The target is Group-specific protein from Bacillales.

Target sequence: MNVEKELREILFCKQLMRDMFSLSIERIEYLGKGTVYMYFAVVSEHAPNVFYRIDKDLDTFRFEKGSWVYAITL

Starting antibody Fv, with VH and VL each numbered sequentially: VH: QVQLVQSGAEVKKPGASVKVSCKASGYTLTYLHVSWVRQAPGQGLEWMGWIRSYFDRTNYAQKLQGRVTMTTDTSTSTAYMELRSLRSDDTAVYYCARIQDIEMNAFGLWGRGTLVTVSS VL: DIQMTQSPSSVSASVGDRVTITCRASQGISTNLAWYQQKPGKAPKLLIYANDKLQSGVPSRFSGSGSGTDFTLTISSLQPEDFATYYCQQNYRGKTTFGGGTKVEIK

The two are predicted to dock like this:
């Protein structure tokens, strides 16, 4: 019953990602979470969606060619 | 676009502390993300660490752990690096730098540098 | 911590030469490697990020290659403005280290 806390964590991750993106993105969508990672899609007007997952240490991984590759620590 | 403006040169004695500032200007960010790199005269680049303004999250180079403190003031869009117990081999130009994009995990933006001289 | 071994420490070259600079990481860093150029009295300038991606405004004579632990910066035809010191940087998993630098000098 921590819906409010979970929503805060989602919004926080979205804002961190947005602060680290250029002006080309349209929105960041939360896709859900597993045990270790929260999953997001970055939607851009002129490019395919790019998928990220973020752990509790804010290590961020991008999905590339069938695997998750380290991108950046937020 | 965003610019990083650093404080002026400093002269310190061994054992003192120095606090260098780095102001981000150009447009408002919710969180500050700043990295610090130093370069002793005639030497290479040495990463010191980074700070994120969210809960002042830090990650310091192991060599400097215990001597360095990085902080932010989001109301002024300014990051600070404090180095304590200065020694003569801390004489260097101190740079702040920033990653501009999550897809470019590299320092695309640098301050002009702040010379800190530590001498008797 | 990840150690970056950059070589050579210096190279003497002429305008038009092909120059190759290498960096080796002490453990795998995938493609999380950047290259910088620095001229005296100036802040470093980003040339290459993510191993092989050219920063905007950087001439195409600069290229990066490699993956995992072994990385190379190549200047295909050295120009007068390319005499500078070059650094590699790993940026894997929240920590960063620089290579020792390579000074490119006129022969």
């Amino acid at each position: 019953m921590n819906v409010e806390k979970e929503l805060r964590e989602i919004l926080f991750c979205k804002q961190l990602m947005r602060d680290m993106f250029s002006l080309s993105i349209e929105r960041i969508e939360y896709l859900g979470k597993g045990t270790v990672y929260m999953y997001f899609a970055v939607v851009s007007e002129h490019a395919p969606n790019v998928f990220y997952r973020i752990d509790k240490d804010l290590d961020t991984f991008r999905f590339e060619k069938g695997s998750w590759v380290y991108a950046i620590t937020l | 676009q965003v610019q990083l403006v650093q404080s002026g040169a400093e002269v310190k004695k061994p054992g003192a502390s120095v606090k260098v500032s780095c102001k981000a200007s150009g447009y408002t960010l919710t969180y500050l993300h700043v990295s610090w790199v130093r370069q002793a005269p005639g030497q290479g680049l040495e990463w010191m660490g980074w700070i994120r303004s969210y809960f002042d999250r830090t990650n310091y180079a192991q060599k400097l752990q215990g001597r360095v403190t990085m902080t932010t003031d989001t109301s002024t869009s300014t990051a600070y690096m404090e180095l304590r117990s200065l020694r003569s081999d801390d004489t260097a130009v101190y740079y702040c730098a920033r990653i501009q994009d999550i897809e470019m995990n590299a320092f695309g933006l640098w301050g002009r540098g702040t010379l800190v001289t530590v001498s008797s | 911590d990840i150690q970056m071994t950059q070589s050579p420490s210096s190279v003497s070259a002429s305008v038009g030469d092909r120059v190759t600079i290498t960096c080796r990481a002490s453990q795998g860093i995938s493609t999380n490697l950047a290259w910088y150029q620095q001229k005296p009295g100036k802040a470093p300038k980003l040339l290459i990020y993510a191993n092989d991606k050219l920063q905007s405004g950087v001439p195409s004579r600069f290229s990066g290659s490699g993956s995992g632990t072994d990385f190379t910066l190549t200047i295909s035809s050295l120009q007068p403005e390319d005499f500078a010191t070059y650094y590699c940087q790993q940026n894997y998993r929240g920590k960063t280290t620089f290579g020792g630098g390579t000074k490119v000098e006129i022969k």

All structures and binding effects described here are computational predictions, not measurements.

## VH F55P

In our computational screen, VH F55P is predicted to strengthen binding. F55 in CDR-H2 has no lasting contact with the target, whereas proline rests against the helical target residue F12, taking over from VH Y54. VH H33 also gains a hydrogen bond to the target T73 backbone, and VH R52 moves its bond from there to L74. The rigid, nonpolar ring may both suit F12 and settle the loop. This variant becomes the parent sequence.

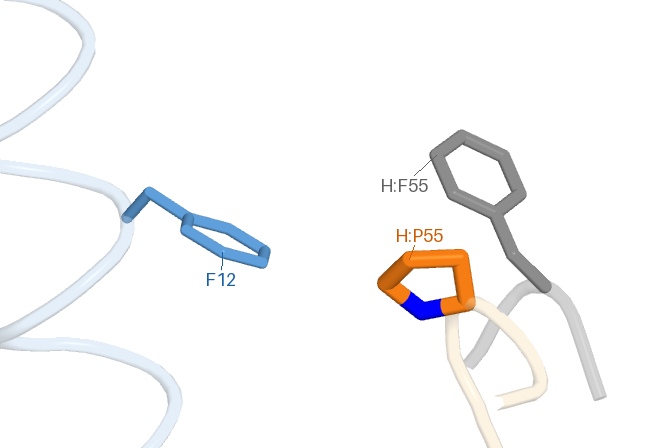
VH F55P beside target F12, with the old binder overlaid on the new pose, the old side chain gray, the new one orange and target residues blue. Here and below, any dashes link polar atoms that lie close in one sampled model; the text goes by what most predictions agree on, which may be fewer bonds.

## VH D101E/VL N32L

The predicted affinity of the VH D101E/VL N32L variant comes out far behind that of the parent sequence. In the parent, VH D101 lies against target F21 and S22 and hydrogen-bonds to S22, while VL N32 bonds to the target Y70 backbone. The variant cannot be placed reliably. Glutamate may overreach, and leucine's side chain cannot hydrogen-bond, but their effects are not separable.

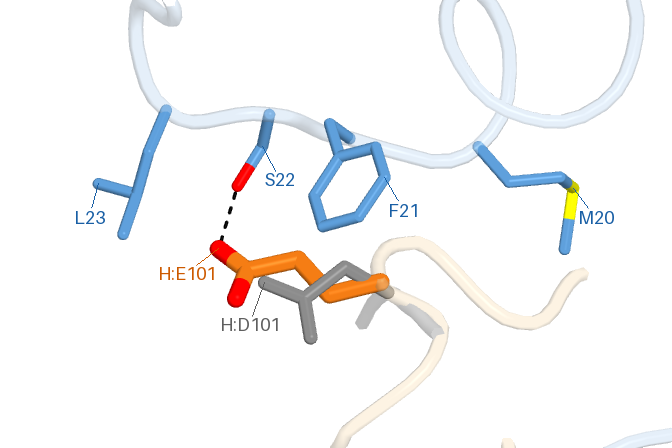
VH D101E with target M20, F21, S22 and L23.

## VL S30Q

In silico, VL S30Q should raise affinity for the target. Serine in CDR-L1 only grazes target V69. Glutamine lies along V69 and hydrogen-bonds to the backbone of W68 and Y70 on either side. The longer amide side chain probably reaches strand backbone groups that serine cannot. The mutation joins the parent sequence.

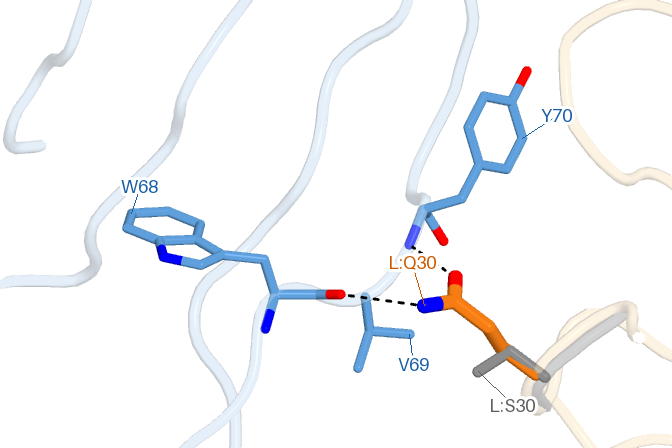
VL S30Q with target W68, V69 and Y70.

## VH R57K/D101S

With VH R57K/D101S present, the binder's hold on the target is expected to loosen. VH R57 bonds to the backbone of target D57 and L74, and lysine trades this for a salt bridge to D57. Serine at VH 101 keeps only glancing contacts and loses the bond to target S22. CDR-H1 also shifts, with H33 leaving target M20 and I72. Arginine's branched tip may span the backbone sites better than lysine, although neither mutation is isolated. The parent sequence stays.

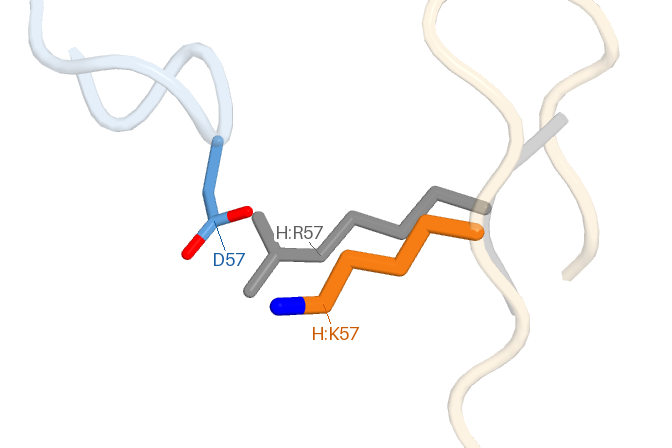
VH R57K with target D57, the old binder overlaid on the new pose.

## VH H33Y

Our screen predicts that VH H33Y leaves binding essentially unchanged. Like histidine, tyrosine sits against target M20 and I72 and bonds to the T73 backbone. Nearby, VH L32 loses touch with M20 and VH D101 gains a bond to the target S22 backbone. Either polar aromatic ring seems able to do this job, and histidine is retained.

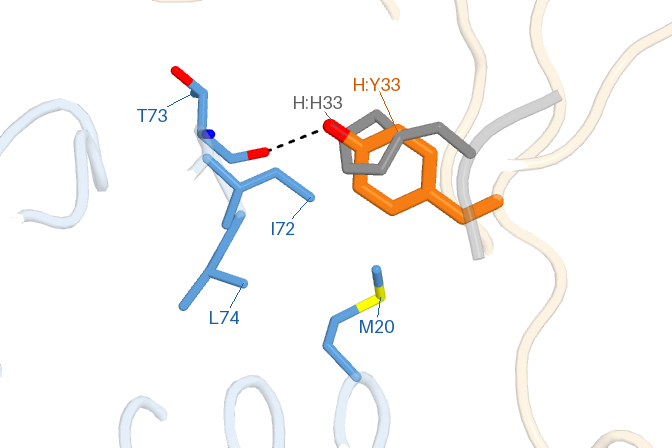
VH H33Y with target M20, I72, T73 and L74.

## VH H33Y/R52D

Set against the parent sequence, the VH H33Y/R52D variant falls far behind in predicted affinity. No dependable bound structure emerges. Since H33Y alone is tolerated, R52D is the likely cause. VH R52 lies against target L16 and bonds to the backbone of L74, the last residue of the chain shown. Aspartate is much shorter, cannot donate that bond, and brings negative charge toward backbone oxygens.

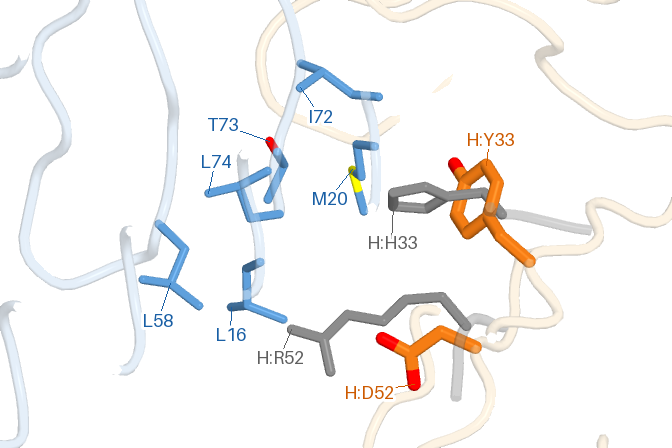
VH H33Y/R52D overlaid on the parent pose, with target L16, M20, L58 and I72 to L74.

## VL N32F

In silico, VL N32F should sharply lower affinity. The asparagine touches target Y70 and hydrogen-bonds to its backbone, while the phenylalanine variant yields no trustworthy pose. The earlier variant containing VL N32L behaves the same way, which suggests that this spot needs a compact polar group and that hydrophobic bulk is no substitute.

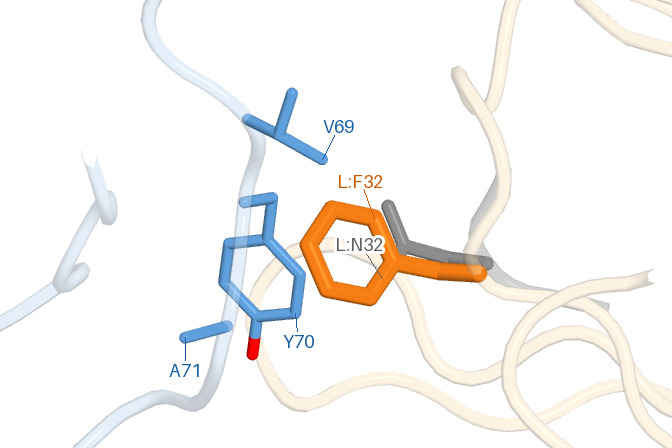
VL N32F overlaid on the parent pose, with target V69, Y70 and A71.

## VH N105M

Once VH N105M is introduced, the binder's hold is predicted to loosen greatly. N105 in CDR-H3 bonds to the target A71 backbone and rests against I72. Methionine merely touches A71, giving up both interactions. As at VL 32, an amide appears to satisfy the strand's backbone in a way that a nonpolar side chain cannot.

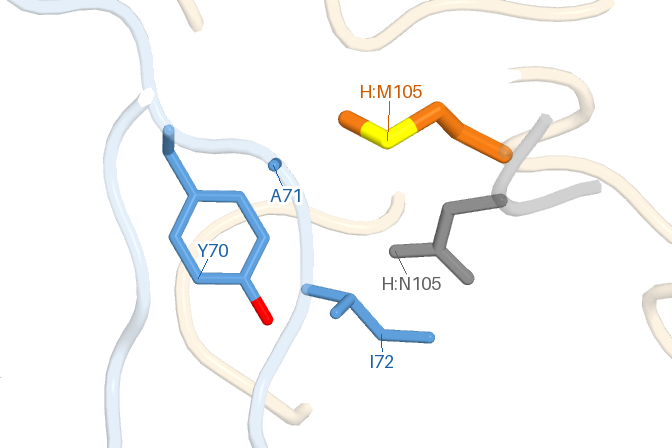
VH N105M with target Y70, A71 and I72.

## VH P55D

In our computational screen, VH P55D is predicted to weaken binding substantially. Aspartate hardly reaches target F12, and VH Y54 returns to that ring. VH H33 also loses its contacts with target M20, I72 and T73. A charged group is a poor partner for phenylalanine, and removing proline may let the neighboring loops shift, so proline stays.

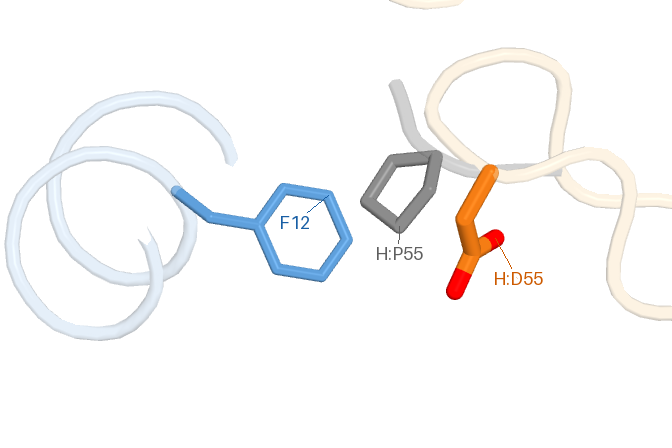
VH P55D with target F12, the old binder overlaid on the new pose.

## VH I102W

The modelled affinity of the VH I102W variant comes out behind that of the parent sequence. I102 nestles among target M20, F21, Y52 and I72 and forms a backbone-to-backbone hydrogen bond with M20. Tryptophan keeps the first three neighbors but loses I72 and the bond, while VH D101 comes away from target S22. The indole is probably too large to sit here without displacing CDR-H3.

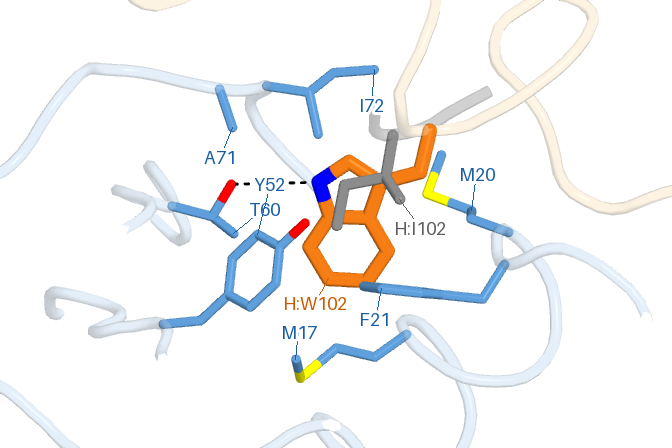
VH I102W with target residues including M20, F21, Y52 and I72.

## VH Y31N/D101S

In silico, VH Y31N/D101S should increase affinity. VH Y31 leans on target D19, whereas asparagine bonds to the backbone of L16 and touches M20 in the same helix. Serine at VH 101 keeps contact with target S22 but not the hydrogen bond, and VH E103 gains a bond to the S22 backbone. Smaller polar residues may let both loops sit more snugly. D101S also appears in the less favorable R57K variant, and neither mutation is tested alone, so the credit belongs to the pair. Both enter the parent sequence.

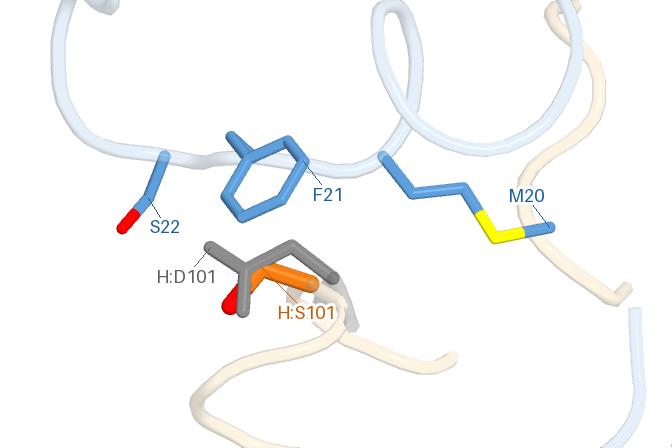
VH D101S with target M20, F21 and S22.

## VH R52Y

If VH R52Y is present, the binder's grip is expected to slacken considerably. Tyrosine contacts target L16, M20 and L74, but arginine's hydrogen bond to the L74 backbone is gone. The extra nonpolar contact evidently does not compensate. Together with the R52D variant, this suggests a need for arginine's reach, charge or hydrogen bonding.

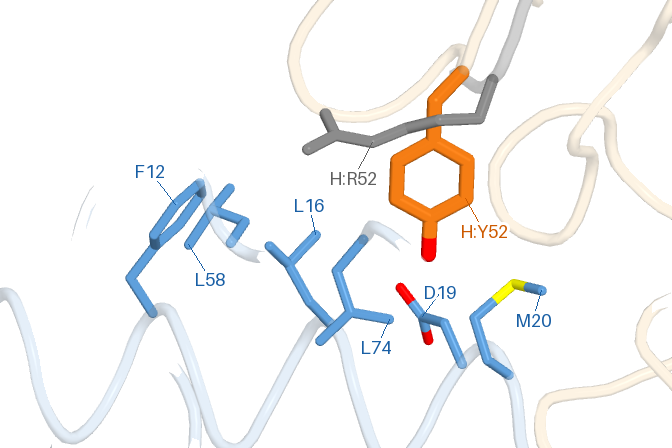
VH R52Y with target residues including L16, M20 and L74.

## VH L32M/R57G

Our screen predicts much weaker binding for VH L32M/R57G. VH L32 rests on target M20, and VH R57 bonds to the backbone of target D57 and L74. Neither replacement keeps a stable contact. VH H33, W50 and R52 also lose their packing against target I72, T73 and L16, respectively. Glycine may leave CDR-H2 unanchored, but the methionine could contribute as well.

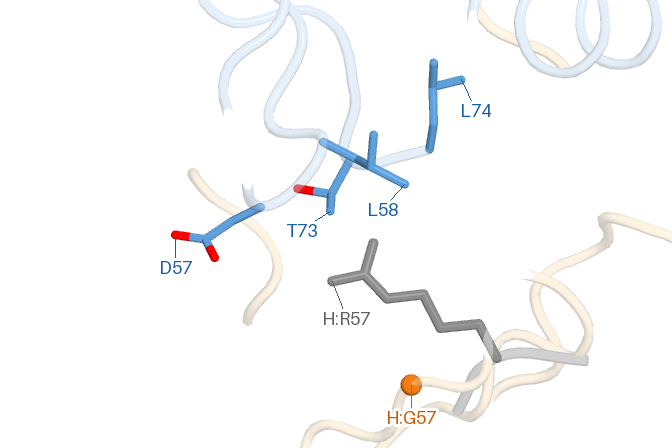
VH R57G with target D57, L58, T73 and L74.

## VH S101R

Compared with the parent sequence, the VH S101R variant lands far behind in computed affinity. Serine sits against target S22, while arginine only brushes M20. The neighbors suffer too: VH I102 loses a backbone hydrogen bond to target R62, and VH E103 loses its bond to the S22 backbone. A long, positive side chain seems to disturb a stretch of CDR-H3 that accommodates serine or aspartate.

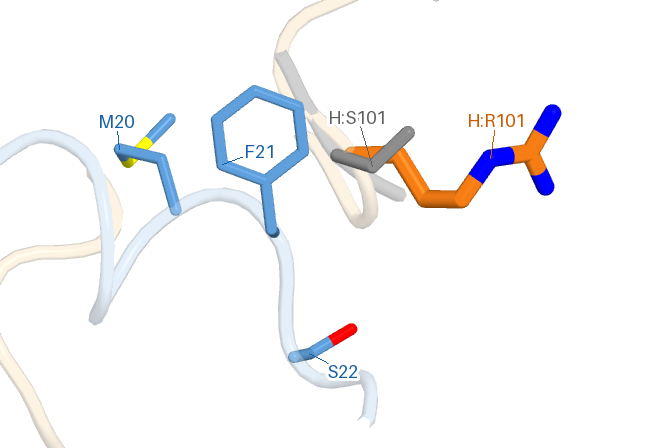
VH S101R with target M20, F21 and S22.

## VH I102N

In silico, VH I102N should reduce affinity markedly. Asparagine preserves the backbone bond with target M20 and contact with M20 and F21, but loses Y52, I72 and the bond to R62. VH S101 and E103 also lose interactions with target S22. Keeping the M20 bond is therefore not enough. Taken with I102W, this points to a pocket that prefers a medium-sized hydrophobic side chain.

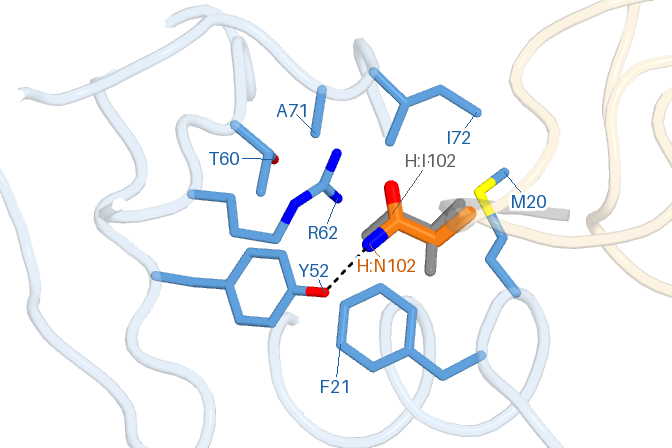
VH I102N with target residues including M20, F21, Y52, R62 and I72.

## VL R93N

With VL R93N in place, the binder's hold is predicted to stay about the same. R93 in CDR-L3 forms salt bridges with target D55 and D59 and lies against Y70, whereas asparagine makes only faint contacts. VL G94 loses its backbone bond to target T73, and VH S101 gains a bond to target S22. The contacts do not readily explain so little change, though exposed salt bridges often add little net stability. The parent sequence keeps arginine.

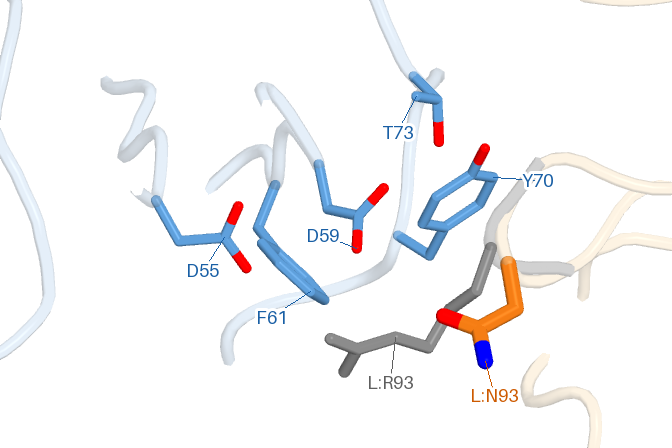
VL R93N with target D55, D59, F61, Y70 and T73.

## VH R52Q/VL R93G

In our computational screen, VH R52Q/VL R93G is predicted to weaken binding severely. Glutamine still bonds to the target L74 backbone but no longer reaches L16. Glycine gives up the salt bridges to target D55 and D59, and VH W50 and VL G94 lose their contacts with target T73. The tolerance of R93N casts suspicion on R52Q, implying that the L74 bond alone does not replace arginine. Glycine could also make CDR-L3 too flexible, so the cause remains uncertain.

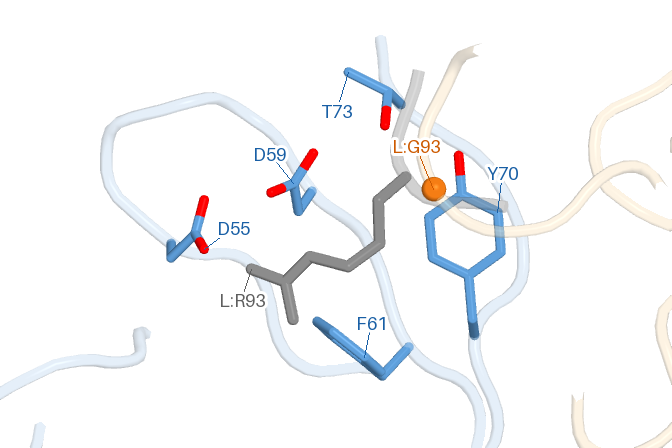
VL R93G with target D55, D59, F61, Y70 and T73.

## VH I102W/N105V

The predicted affinity of the VH I102W/N105V variant trails that of the parent sequence by a wide margin. Tryptophan lies against target M20, F21 and S22, without isoleucine's contacts to Y52 and I72 or its backbone bonds to M20 and R62. Valine keeps contact with target I72 but drops the bond to the A71 backbone. Both losses echo the single mutations at these positions, so each probably contributes. The parent sequence stands.

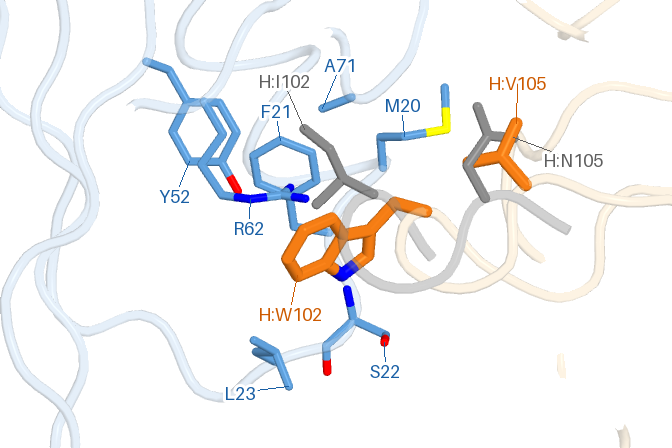
VH I102W/N105V with target residues including M20, F21, S22, Y52, R62 and A71.

## The resulting design

The best design carries VH Y31N/F55P/D101S and VL S30Q. It is predicted to bind far better than the starting antibody, and its interface is modelled with confidence.

Final sequence: VH: QVQLVQSGAEVKKPGASVKVSCKASGYTLTNLHVSWVRQAPGQGLEWMGWIRSYPDRTNYAQKLQGRVTMTTDTSTSTAYMELRSLRSDDTAVYYCARIQSIEMNAFGLWGRGTLVTVSS VL: DIQMTQSPSSVSASVGDRVTITCRASQGIQTNLAWYQQKPGKAPKLLIYANDKLQSGVPSRFSGSGSGTDFTLTISSLQPEDFATYYCQQNYRGKTTFGGGTKVEIK

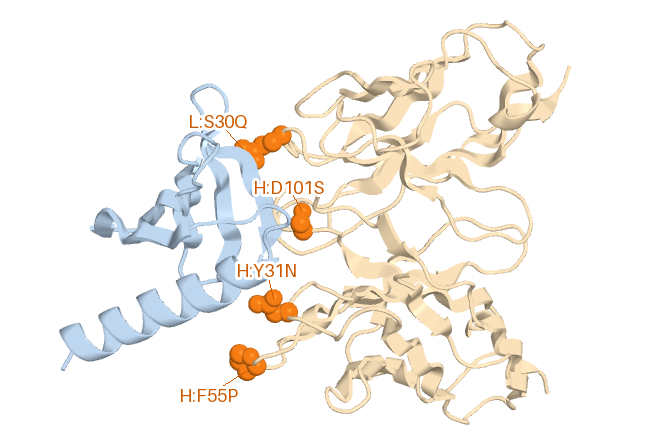
The final complex, with the target pale blue, the binder pale orange and side chains that differ from the start as orange spheres.

## What the target wants

The predictions favor polar side chains that hydrogen-bond to the target backbone from W68 to L74. These are glutamine at VL 30, asparagine at VL 32 and VH 105, and histidine or tyrosine at VH 33. Arginine is preferred at VH 52, where it reaches both target L16 and L74. It also appears useful at VH 57, although that position only changes in double mutants.

On the nonpolar surfaces, the predictions favor isoleucine at VH 102, among target M20, F21, Y52 and I72, and proline at VH 55, against target F12. Asparagine at VH 31 and serine at VH 101 are favored as a pair, beside the target's L16 to S22 stretch. The salt bridges from VL R93 seem dispensable, at least with asparagine in its place.

The changes to avoid, by these predictions, are hydrophobic replacements for VL N32 or VH N105, a bulky or polar residue at VH 102, arginine at VH 101, aspartate at VH 55, and loss of VH R52.